The target is a GLPGLI family protein from Salinivirgaceae, possibly a single domain of it.

Target sequence: MRYLKFIFFGFISLALGSLQAQENQYKFVHFEELFKEGIYVTFDDFKHQNPVSRHAIIALEDKNDPDFLLKVLSYDRFSYFDSTGQKHTLPSGEIWGMVRRNALYIFHGYALSKVHFNGRWGYFTSYKRTPQPGMNVMPGSYYAVQVPFTAGKRAQTMIVDLKNGKISPFERKDLLEVLNSDSLLKNEYESLTRRKQKQLKYLYLRKLNDKIEFTFPQ

Starting minibinder, 89 residues: MTDEEREERRELRELAEELLDLVEQYKRENPDRPLDEIDDLVDYAERLGELERAYRILSLYIDASADREDLTFAEFYAVARAAREESEE

Modelled complex:
């Protein structure tokens, strides 16, 4: 069974109302006030908060369904009207991301993955897929819902810089490059044993986010 | 099994014990709140001022999830609990 990414992330976003802000948790307004619901075709659309809203999407699915956007993206393609009334049709796998129930999802590889963030740098799990022999695999559309994959595929943690939309792997060496912008944090992290560096890389990403003043939309 | 692999297994057991202790503390202090997701546990640990502990546990969960494509937090917790019960016998 594939990881329950969309259902799991949907439940996480429903629980976000119970999250309590801690000192310096976010250097910007509340998540639900920052991000409009919808499909973001490009990072620039996300940066400027110009999503394709559920009301602009041409679909037979019930637009009041809480899972409307997930159901739309489960198809190979979707269609919508832009602000001038012009119709567009896009492969579902060629979007940048989606905001649904106060959670940001990024399409990377073969799936939409929830972005976990508390500042400029977010992280998410990207799933590599190894097709089973004889399976037909349609890019994009399979990954709005669970899709069977062969055993042996590993997930990889990725980070996204929400300032510019760049996505990169998240290993110890990648964190060191990210920390170049803050020599005190970099020196602190480098002073740790290798064991602690592996265990605490997410903490140091959080520490960096807490020190960066980052506002959104940009 | 190499010495590095043996040490890594010991570290994973230690982190699993830390997870179980923190979950038990969460349940004692928050009997009416669900603990369905790793984020719930991280938030709790942050309120306790135990960020390093929380993020070590988070890292363990993410690494375990990378090895098993469909591992939920509830399954991760159940595996850790079963492992502790087995080692106590």
């Amino acid at each position: 069974m594939r990881y329950l990414k969309f259902i799991f992330f949907g439940f996480i976003s429903l629980a976000l109302g119970s999250l309590q802000a801690q000192e310096n948790q976010y250097k910007f307004v509340h998540f639900e006030e920052l991000f409009k619901e919808g499909i973001y075709v490009t990072f620039d659309d996300f940066k400027h908060q110009n999503p394709v809203s559920r009301h602009a999407i041409i679909a037979l699915e019930d637009k009041n369904d809480p899972d409307f956007l997930l159901k739309v993206l489960s198809y190979d393609r979707f269609s919508y009207f832009d602000s001038t009334g012009q119709k567009h049709t896009l492969p579902s796998g060629e979007i940048w991301g989606m905001v649904r129930r106060n959670a940001l999802y990024i399409f990377h590889g073969y799936a939409l993955s929830k972005v976990h963030f508390n500042g400029r740098w977010g992280y998410f799990t990207s799933y590599k897929r190894t097709p089973q022999p004889g399976m037909n695999v349609m890019p994009g559309s399979y990954y709005a819902v669970q899709v069977p994959f062969t055993a042996g595929k590993r997930a990889q943690t990725m980070i996204v810089d929400l300032k510019n939309g760049k996505i990169s792997p998240f290993e110890r060496k990648d964190l060191l490059e990210v920390l170049n912008s803050d020599s005190l944090l970099k020196n602190e992290y480098e002073s740790l044993t290798r064991r602690k560096q592996k265990q605490l890389k997410y903490l140091y990403l959080r520490k960096l986010n807490d020190k960066i003043e980052f506002t959104f939309p940009q | 099994m190499t010495d590095e692999e043996r040490e890594e297994r010991r570290e994973l057991r230690e982190l699993a014990e830390e997870l179980l202790d923190l979950v038990e503390q969460y349940k004692r202090e928050n009997p009416d709140r669900p603990l369905d997701e790793i984020d719930d546990l991280v938030d709790y640990a942050e309120r306790l001022g135990e960020l390093e502990r929380a993020y070590r546990i988070l890292s363990l969960y993410i690494d375990a999830s990378a090895d098993r494509e469909d591992l939920t937090f509830a399954e991760f917790y159940a595996v850790a609990r079963a492992a502790r019960e087995e080692s106590e016998e």

All structures and outcomes here come from prediction, and no binding was measured.

The binder lies mainly with its third helix against the target. Its Y55 packs against target Y202, L203 and R206, R56 against Q199 and L200, and L58, S59 and I62 against Y202, while A66 reaches a strand at A155. Binder E11, E52 and E46 form salt bridges with target R195, K196 and R206, respectively. Mutations are always in the binder, and each variant is compared with the template, the best design so far.

## Variant 1: E37D+D43E

Neither E37, in a loop, nor D43, in helix 2, has a steady target contact. Predicted binding is essentially unchanged, and the template stays. The binder takes a different pose, but D37 remains free and E43 only grazes target F6.

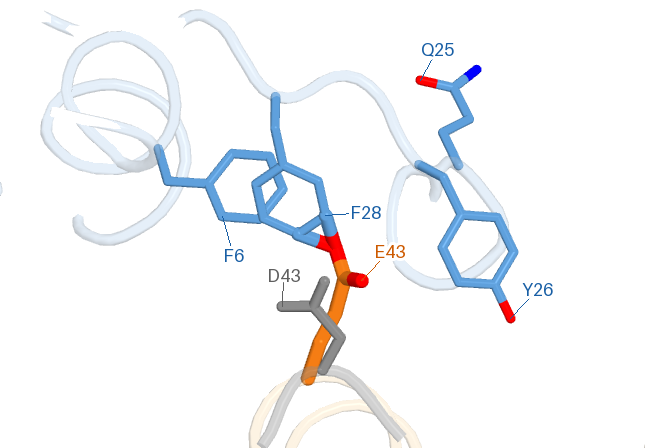
D43E near target F6, Y26 and F28, with the old side chain gray, the new one orange and target residues blue. Each close-up shows one of several predicted models, with close polar atoms joined by dashes; some don't hold up in repeat predictions, and the text doesn't count them.

## Variant 2: A66K+D70G

A66 packs against target A155 and shares a backbone hydrogen bond with it, while loop residue D70 has no steady partner. The pair comes out level in the prediction and is not kept. K66 stays on A155 and hydrogen-bonds to target T157, but nearby K201 may repel it enough to offset that bond. G70 brushes target Y127.

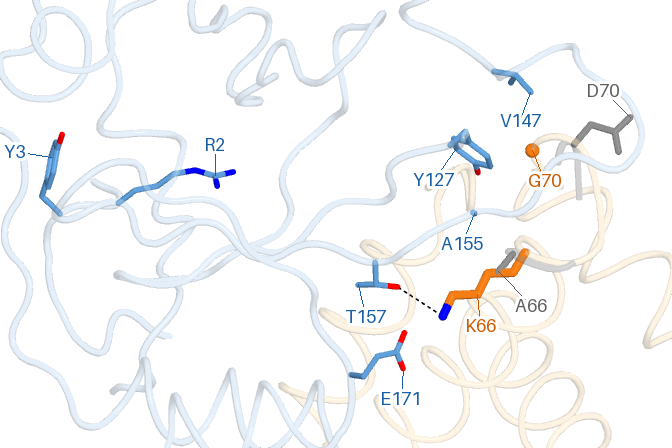
A66K+D70G with target Y127, A155 and T157.

## Variant 3: E52R+F73Y

E52 pairs with target K196 and rests on L200; F73, in helix 4, makes no lasting contact. Predicted affinity falls sharply, and no reliable pose emerges. Placing a positive charge beside K196 is the likelier cause, though the mutations are not tested separately.

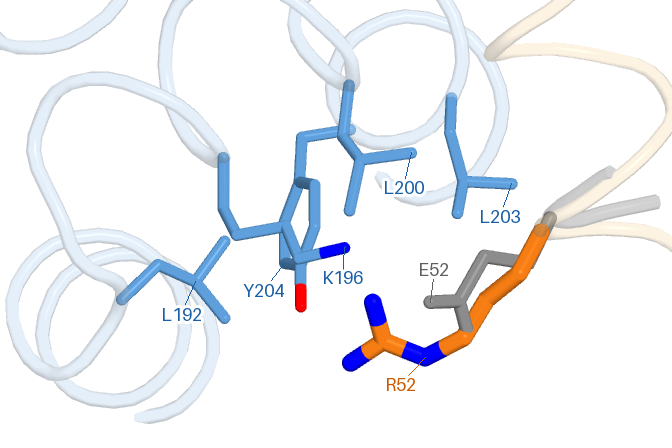
E52R with target K196, L200 and L203.

## Variant 4: Y55A+S65D

Y55 lies against target Y202, L203 and R206 and hydrogen-bonds to R206, whereas S65, further along helix 3, has no steady contact. The variant is predicted to bind far more weakly, and its placement is uncertain. Losing the ring and hydroxyl plausibly hollows out the interface, although S65D may contribute.

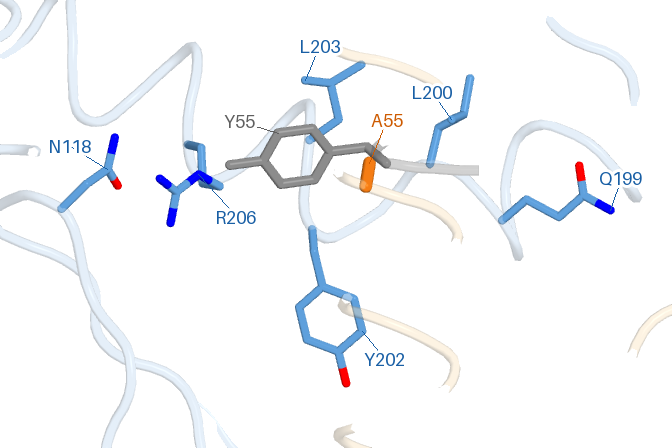
Y55A with target Y202, L203 and R206.

## Variant 5: R33A

R33 sits in a loop with no steady target partner. Predicted affinity holds about level, so the template stands. A33 is equally unengaged, and binder L51 settles onto target L203 as the pose shifts.

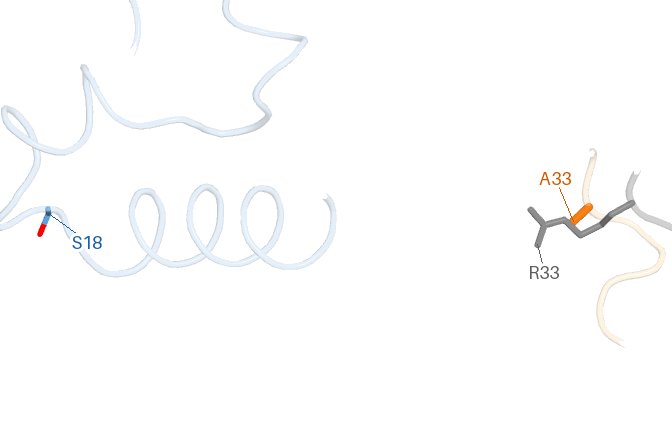
R33A near target S18.

## Variant 6: D70E

This lengthens an acidic loop residue that has no stable contact. Predicted binding hardly changes, and D70 is retained. In a different pose, E70 only skims target Y127 and N136, apparently too lightly to matter.

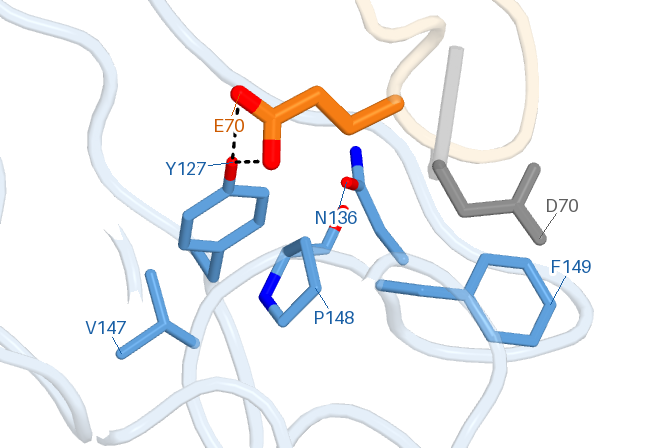
D70E with target Y127, N136 and V147.

## Variant 7: D43E

The change at the unengaged D43 now comes alone. It finishes even with the template in the prediction and is dropped. The pose differs, but the longer side chain finds no steady partner.

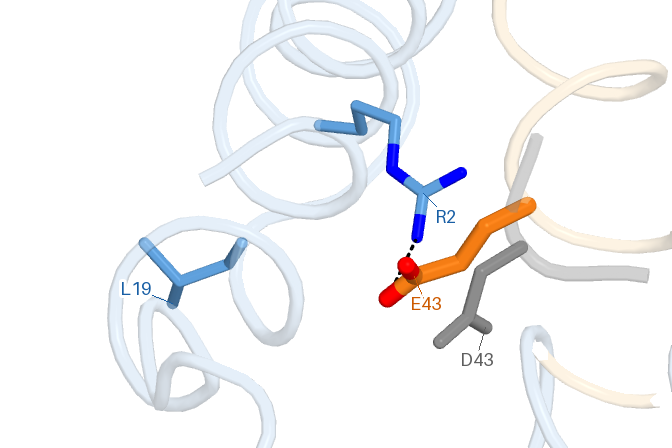
D43E near target R2 and L19.

## Variant 8: E46N+L51W

E46 forms a salt bridge with target R206, and L51, in helix 3, lightly touches L203 and R206. Predicted binding is reduced, with no dependable pose. Tryptophan may be too bulky here, but its effect cannot be separated from that of E46N.

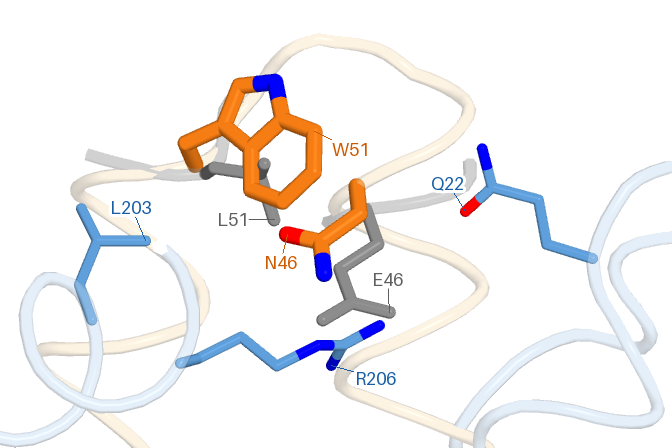
E46N+L51W with target Q22, L203 and R206.

## Variant 9: E46A+A66K

These mutations replace E46, the partner of target R206, and A66, which rests on A155. The variant comes out ahead in the prediction and becomes the template.

A46 packs against target Y26, and K66 lies on A155 and hydrogen-bonds to T157. As the pose shifts, binder D39 hydrogen-bonds to target H116 and L51 packs against R206, though R56 nears the like-charged K196. The new contacts seem to outweigh the lost salt bridge. Since A66K brought no gain alongside D70G, the lysine cannot take sole credit.

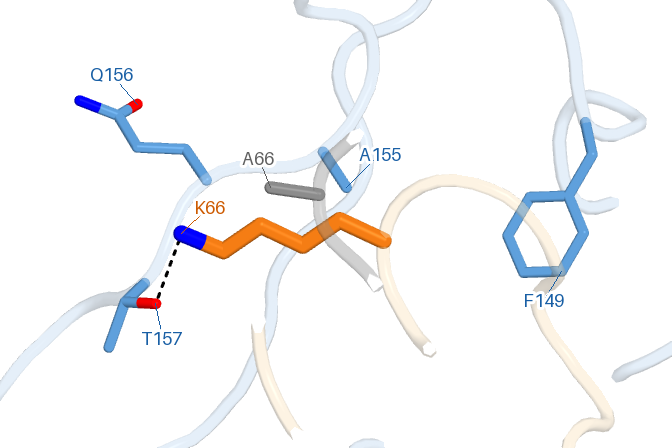
A66K with target F149, A155 and T157.

## Variant 10: L15G+L51Y

L15, in helix 1, has no steady target contact, while L51 now leans on target R206. Predicted affinity falls. Y51 packs against L203 instead, and binder D39 loses its bond to H116. The larger ring may displace the binder, and glycine may weaken helix 1.

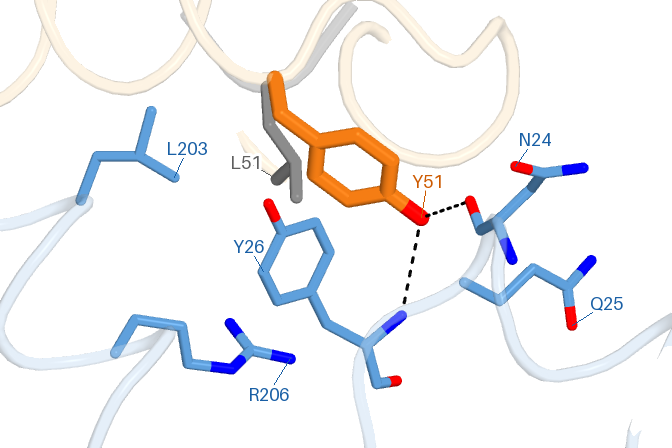
L51Y with target Y26, L203 and R206.

## Variant 11: Y55K+L58F

Y55 spans target Y202, L203 and R206, and L58 also rests on Y202. The pair comes out far behind in the prediction, with no trustworthy pose. Lysine removes the ring and brings positive charge toward R206, while phenylalanine may crowd Y202. Both variants that replace Y55 lose the pose, suggesting that it is an anchor.

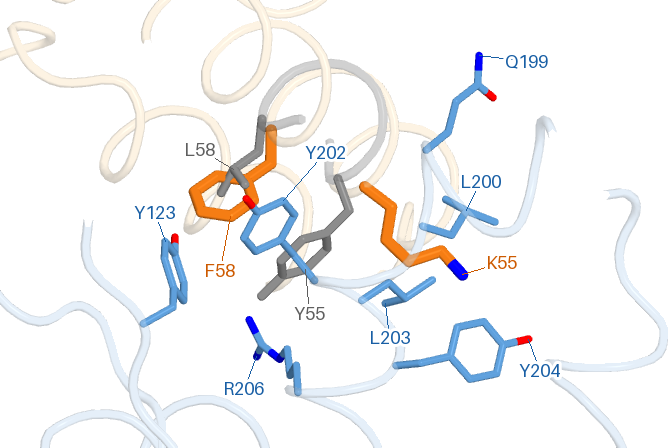
Y55K+L58F overlaid on the earlier pose, with target Y202, L203 and R206.

## Variant 12: K66R+R68P

K66 packs against target A155 and bonds to T157; R68, in the following loop, has no steady partner. Predicted binding is greatly reduced. The binder adopts a different pose, with R66 just grazing A155 and P68 unengaged. Proline may distort the backbone as it leaves helix 3, adding to any cost of arginine.

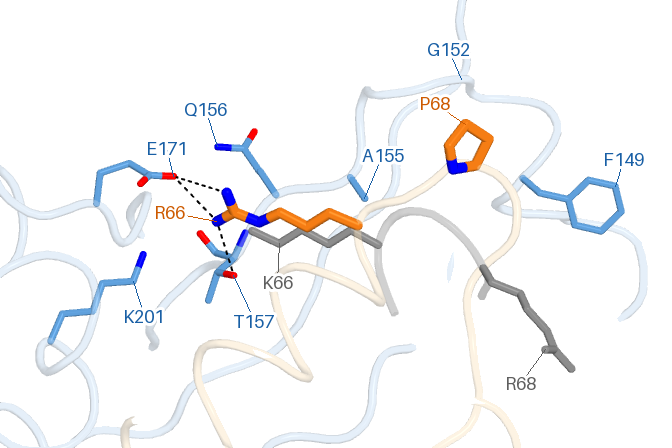
K66R+R68P with target A155, T157 and K201.

## Variant 13: Y44W+K66R

Y44, in helix 2, makes no lasting target contact, and K66 touches target A155 and T157. This variant is predicted to bind more weakly. W44 finds no partner. R66 keeps the T157 bond but leaves A155 and lies near target K201, where like charges may repel. Binder L51 also comes off R206.

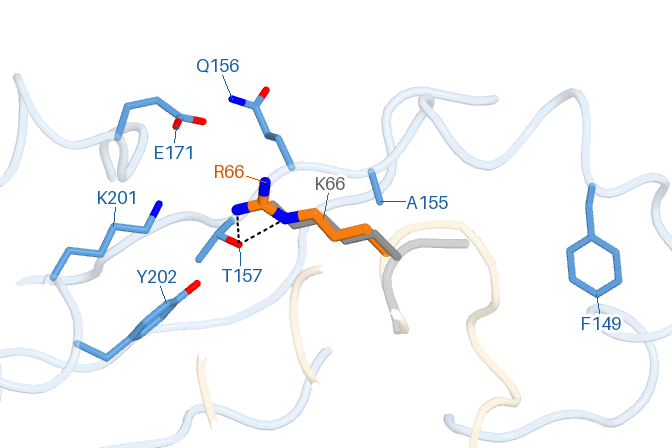
K66R with target A155, T157 and K201.

## Variant 14: L48F+K66R

L48, in helix 2, brushes target Q22, while K66 holds A155 and T157. The variant comes out behind in the prediction. F48 has no steady contact, and R66 again bonds to T157 near K201 without packing on A155. Arginine appears to fit here less well than lysine, though it is never tested alone.

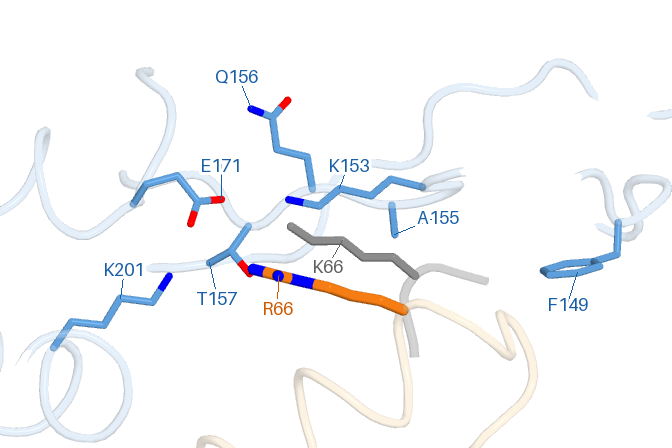
K66R with target F149, A155, T157 and K201.

## Variant 15: L51D+D70L

L51 packs against target R206, and D70 is unengaged. Predicted affinity falls steeply. D51 forms no salt bridge with R206 and only skims L203, L70 finds no partner, and binder K66 slips off A155. Other changes at position 70 are tolerated, so losing leucine's nonpolar surface at 51 is the likelier cause.

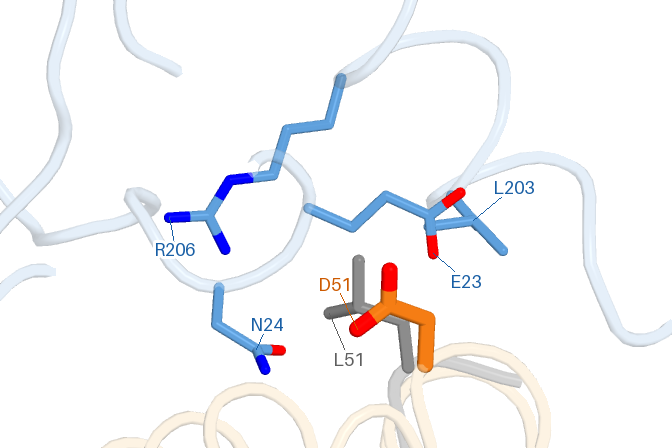
L51D with target N24, L203 and R206.

## Variant 16: I62M

I62 sits against target Y123 and Y202. Predicted binding is improved, and the mutation joins the template.

M62 keeps both aromatic partners and also reaches target H116, probably because its longer, unbranched side chain can follow the surface. In the shifted pose, binder E37 pairs with target K114, Y55 hydrogen-bonds to N118 and L58 packs against Y123, while L51 leaves R206.

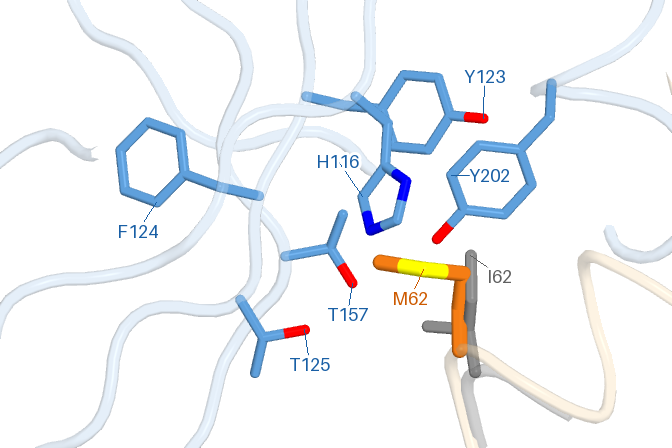
I62M with target H116, Y123 and Y202.

## Variant 17: S65E+D70G

In the current template, S65 has a backbone hydrogen bond to target Y127, and D70 has no steady contact. The variant is predicted to bind more tightly, and both mutations are carried forward.

E65 keeps that bond and adds one to target T125, while G70 brushes Y127. Glutamate's reach may explain the gain, and glycine may relax the loop, but neither is tested alone.

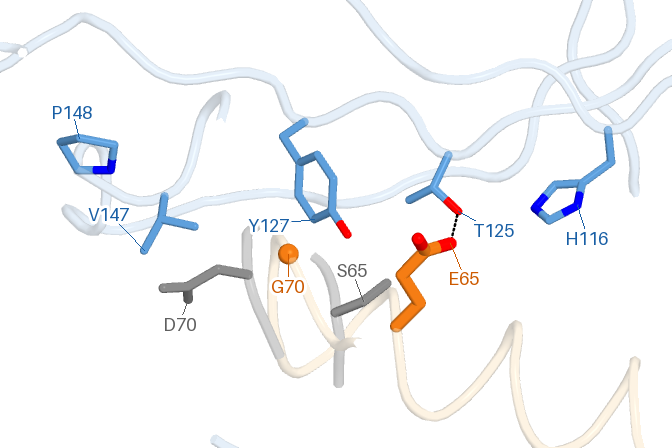
S65E+D70G with target H116, T125 and Y127.

## Variant 18: E37D

E37 now forms a salt bridge with target K114. Predicted binding is about the same, so the template is retained. D37 keeps the bridge with a shift in pose, suggesting that either acid can serve.

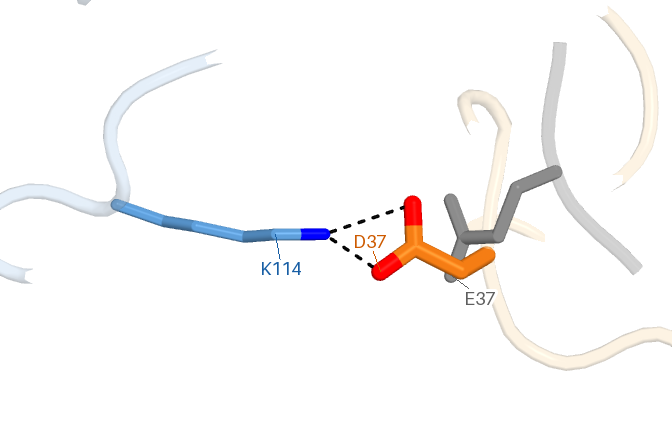
E37D with target K114.

## The final design

Variant 17 is the best overall, carrying E46A+I62M+S65E+K66 from A66K+D70G. It comes out far ahead of the start in the prediction, with a confidently modelled interface.

Final sequence: MTDEEREERRELRELAEELLDLVEQYKRENPDRPLDEIDDLVDYAARLGELERAYRILSLYMDAEKDREGLTFAEFYAVARAAREESEE

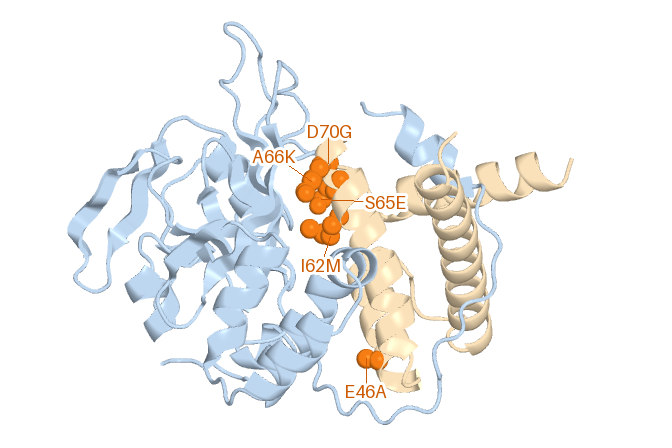
The whole final complex, with the target pale blue, the binder pale orange and side chains that differ from the start as orange spheres.

## What this target wants

The predictions favor a helix laid across target Y123, Y202 and L203. Its core is tyrosine at binder position 55, supplying a ring for packing and hydrogen bonds to target N118 and R206. Around it sit leucines at 51 and 58, serine at 59, and methionine at 62, the only mutation to improve predicted binding by itself.

At the edges, they favor acids facing the target's basic residues: binder 52 toward K196, 37 toward K114 and 69 toward R129. Binder D39 bonds to target H116, glutamate at 65 reaches T125, and lysine at 66 rests on A155, although its T157 bond is absent from the final model. The starting salt bridge from position 46 is dispensable.

The changes to avoid, all inferred from paired mutations, are replacing Y55, a positive charge at 52, a large ring or an acid at 51, arginine at 66 and proline at 68.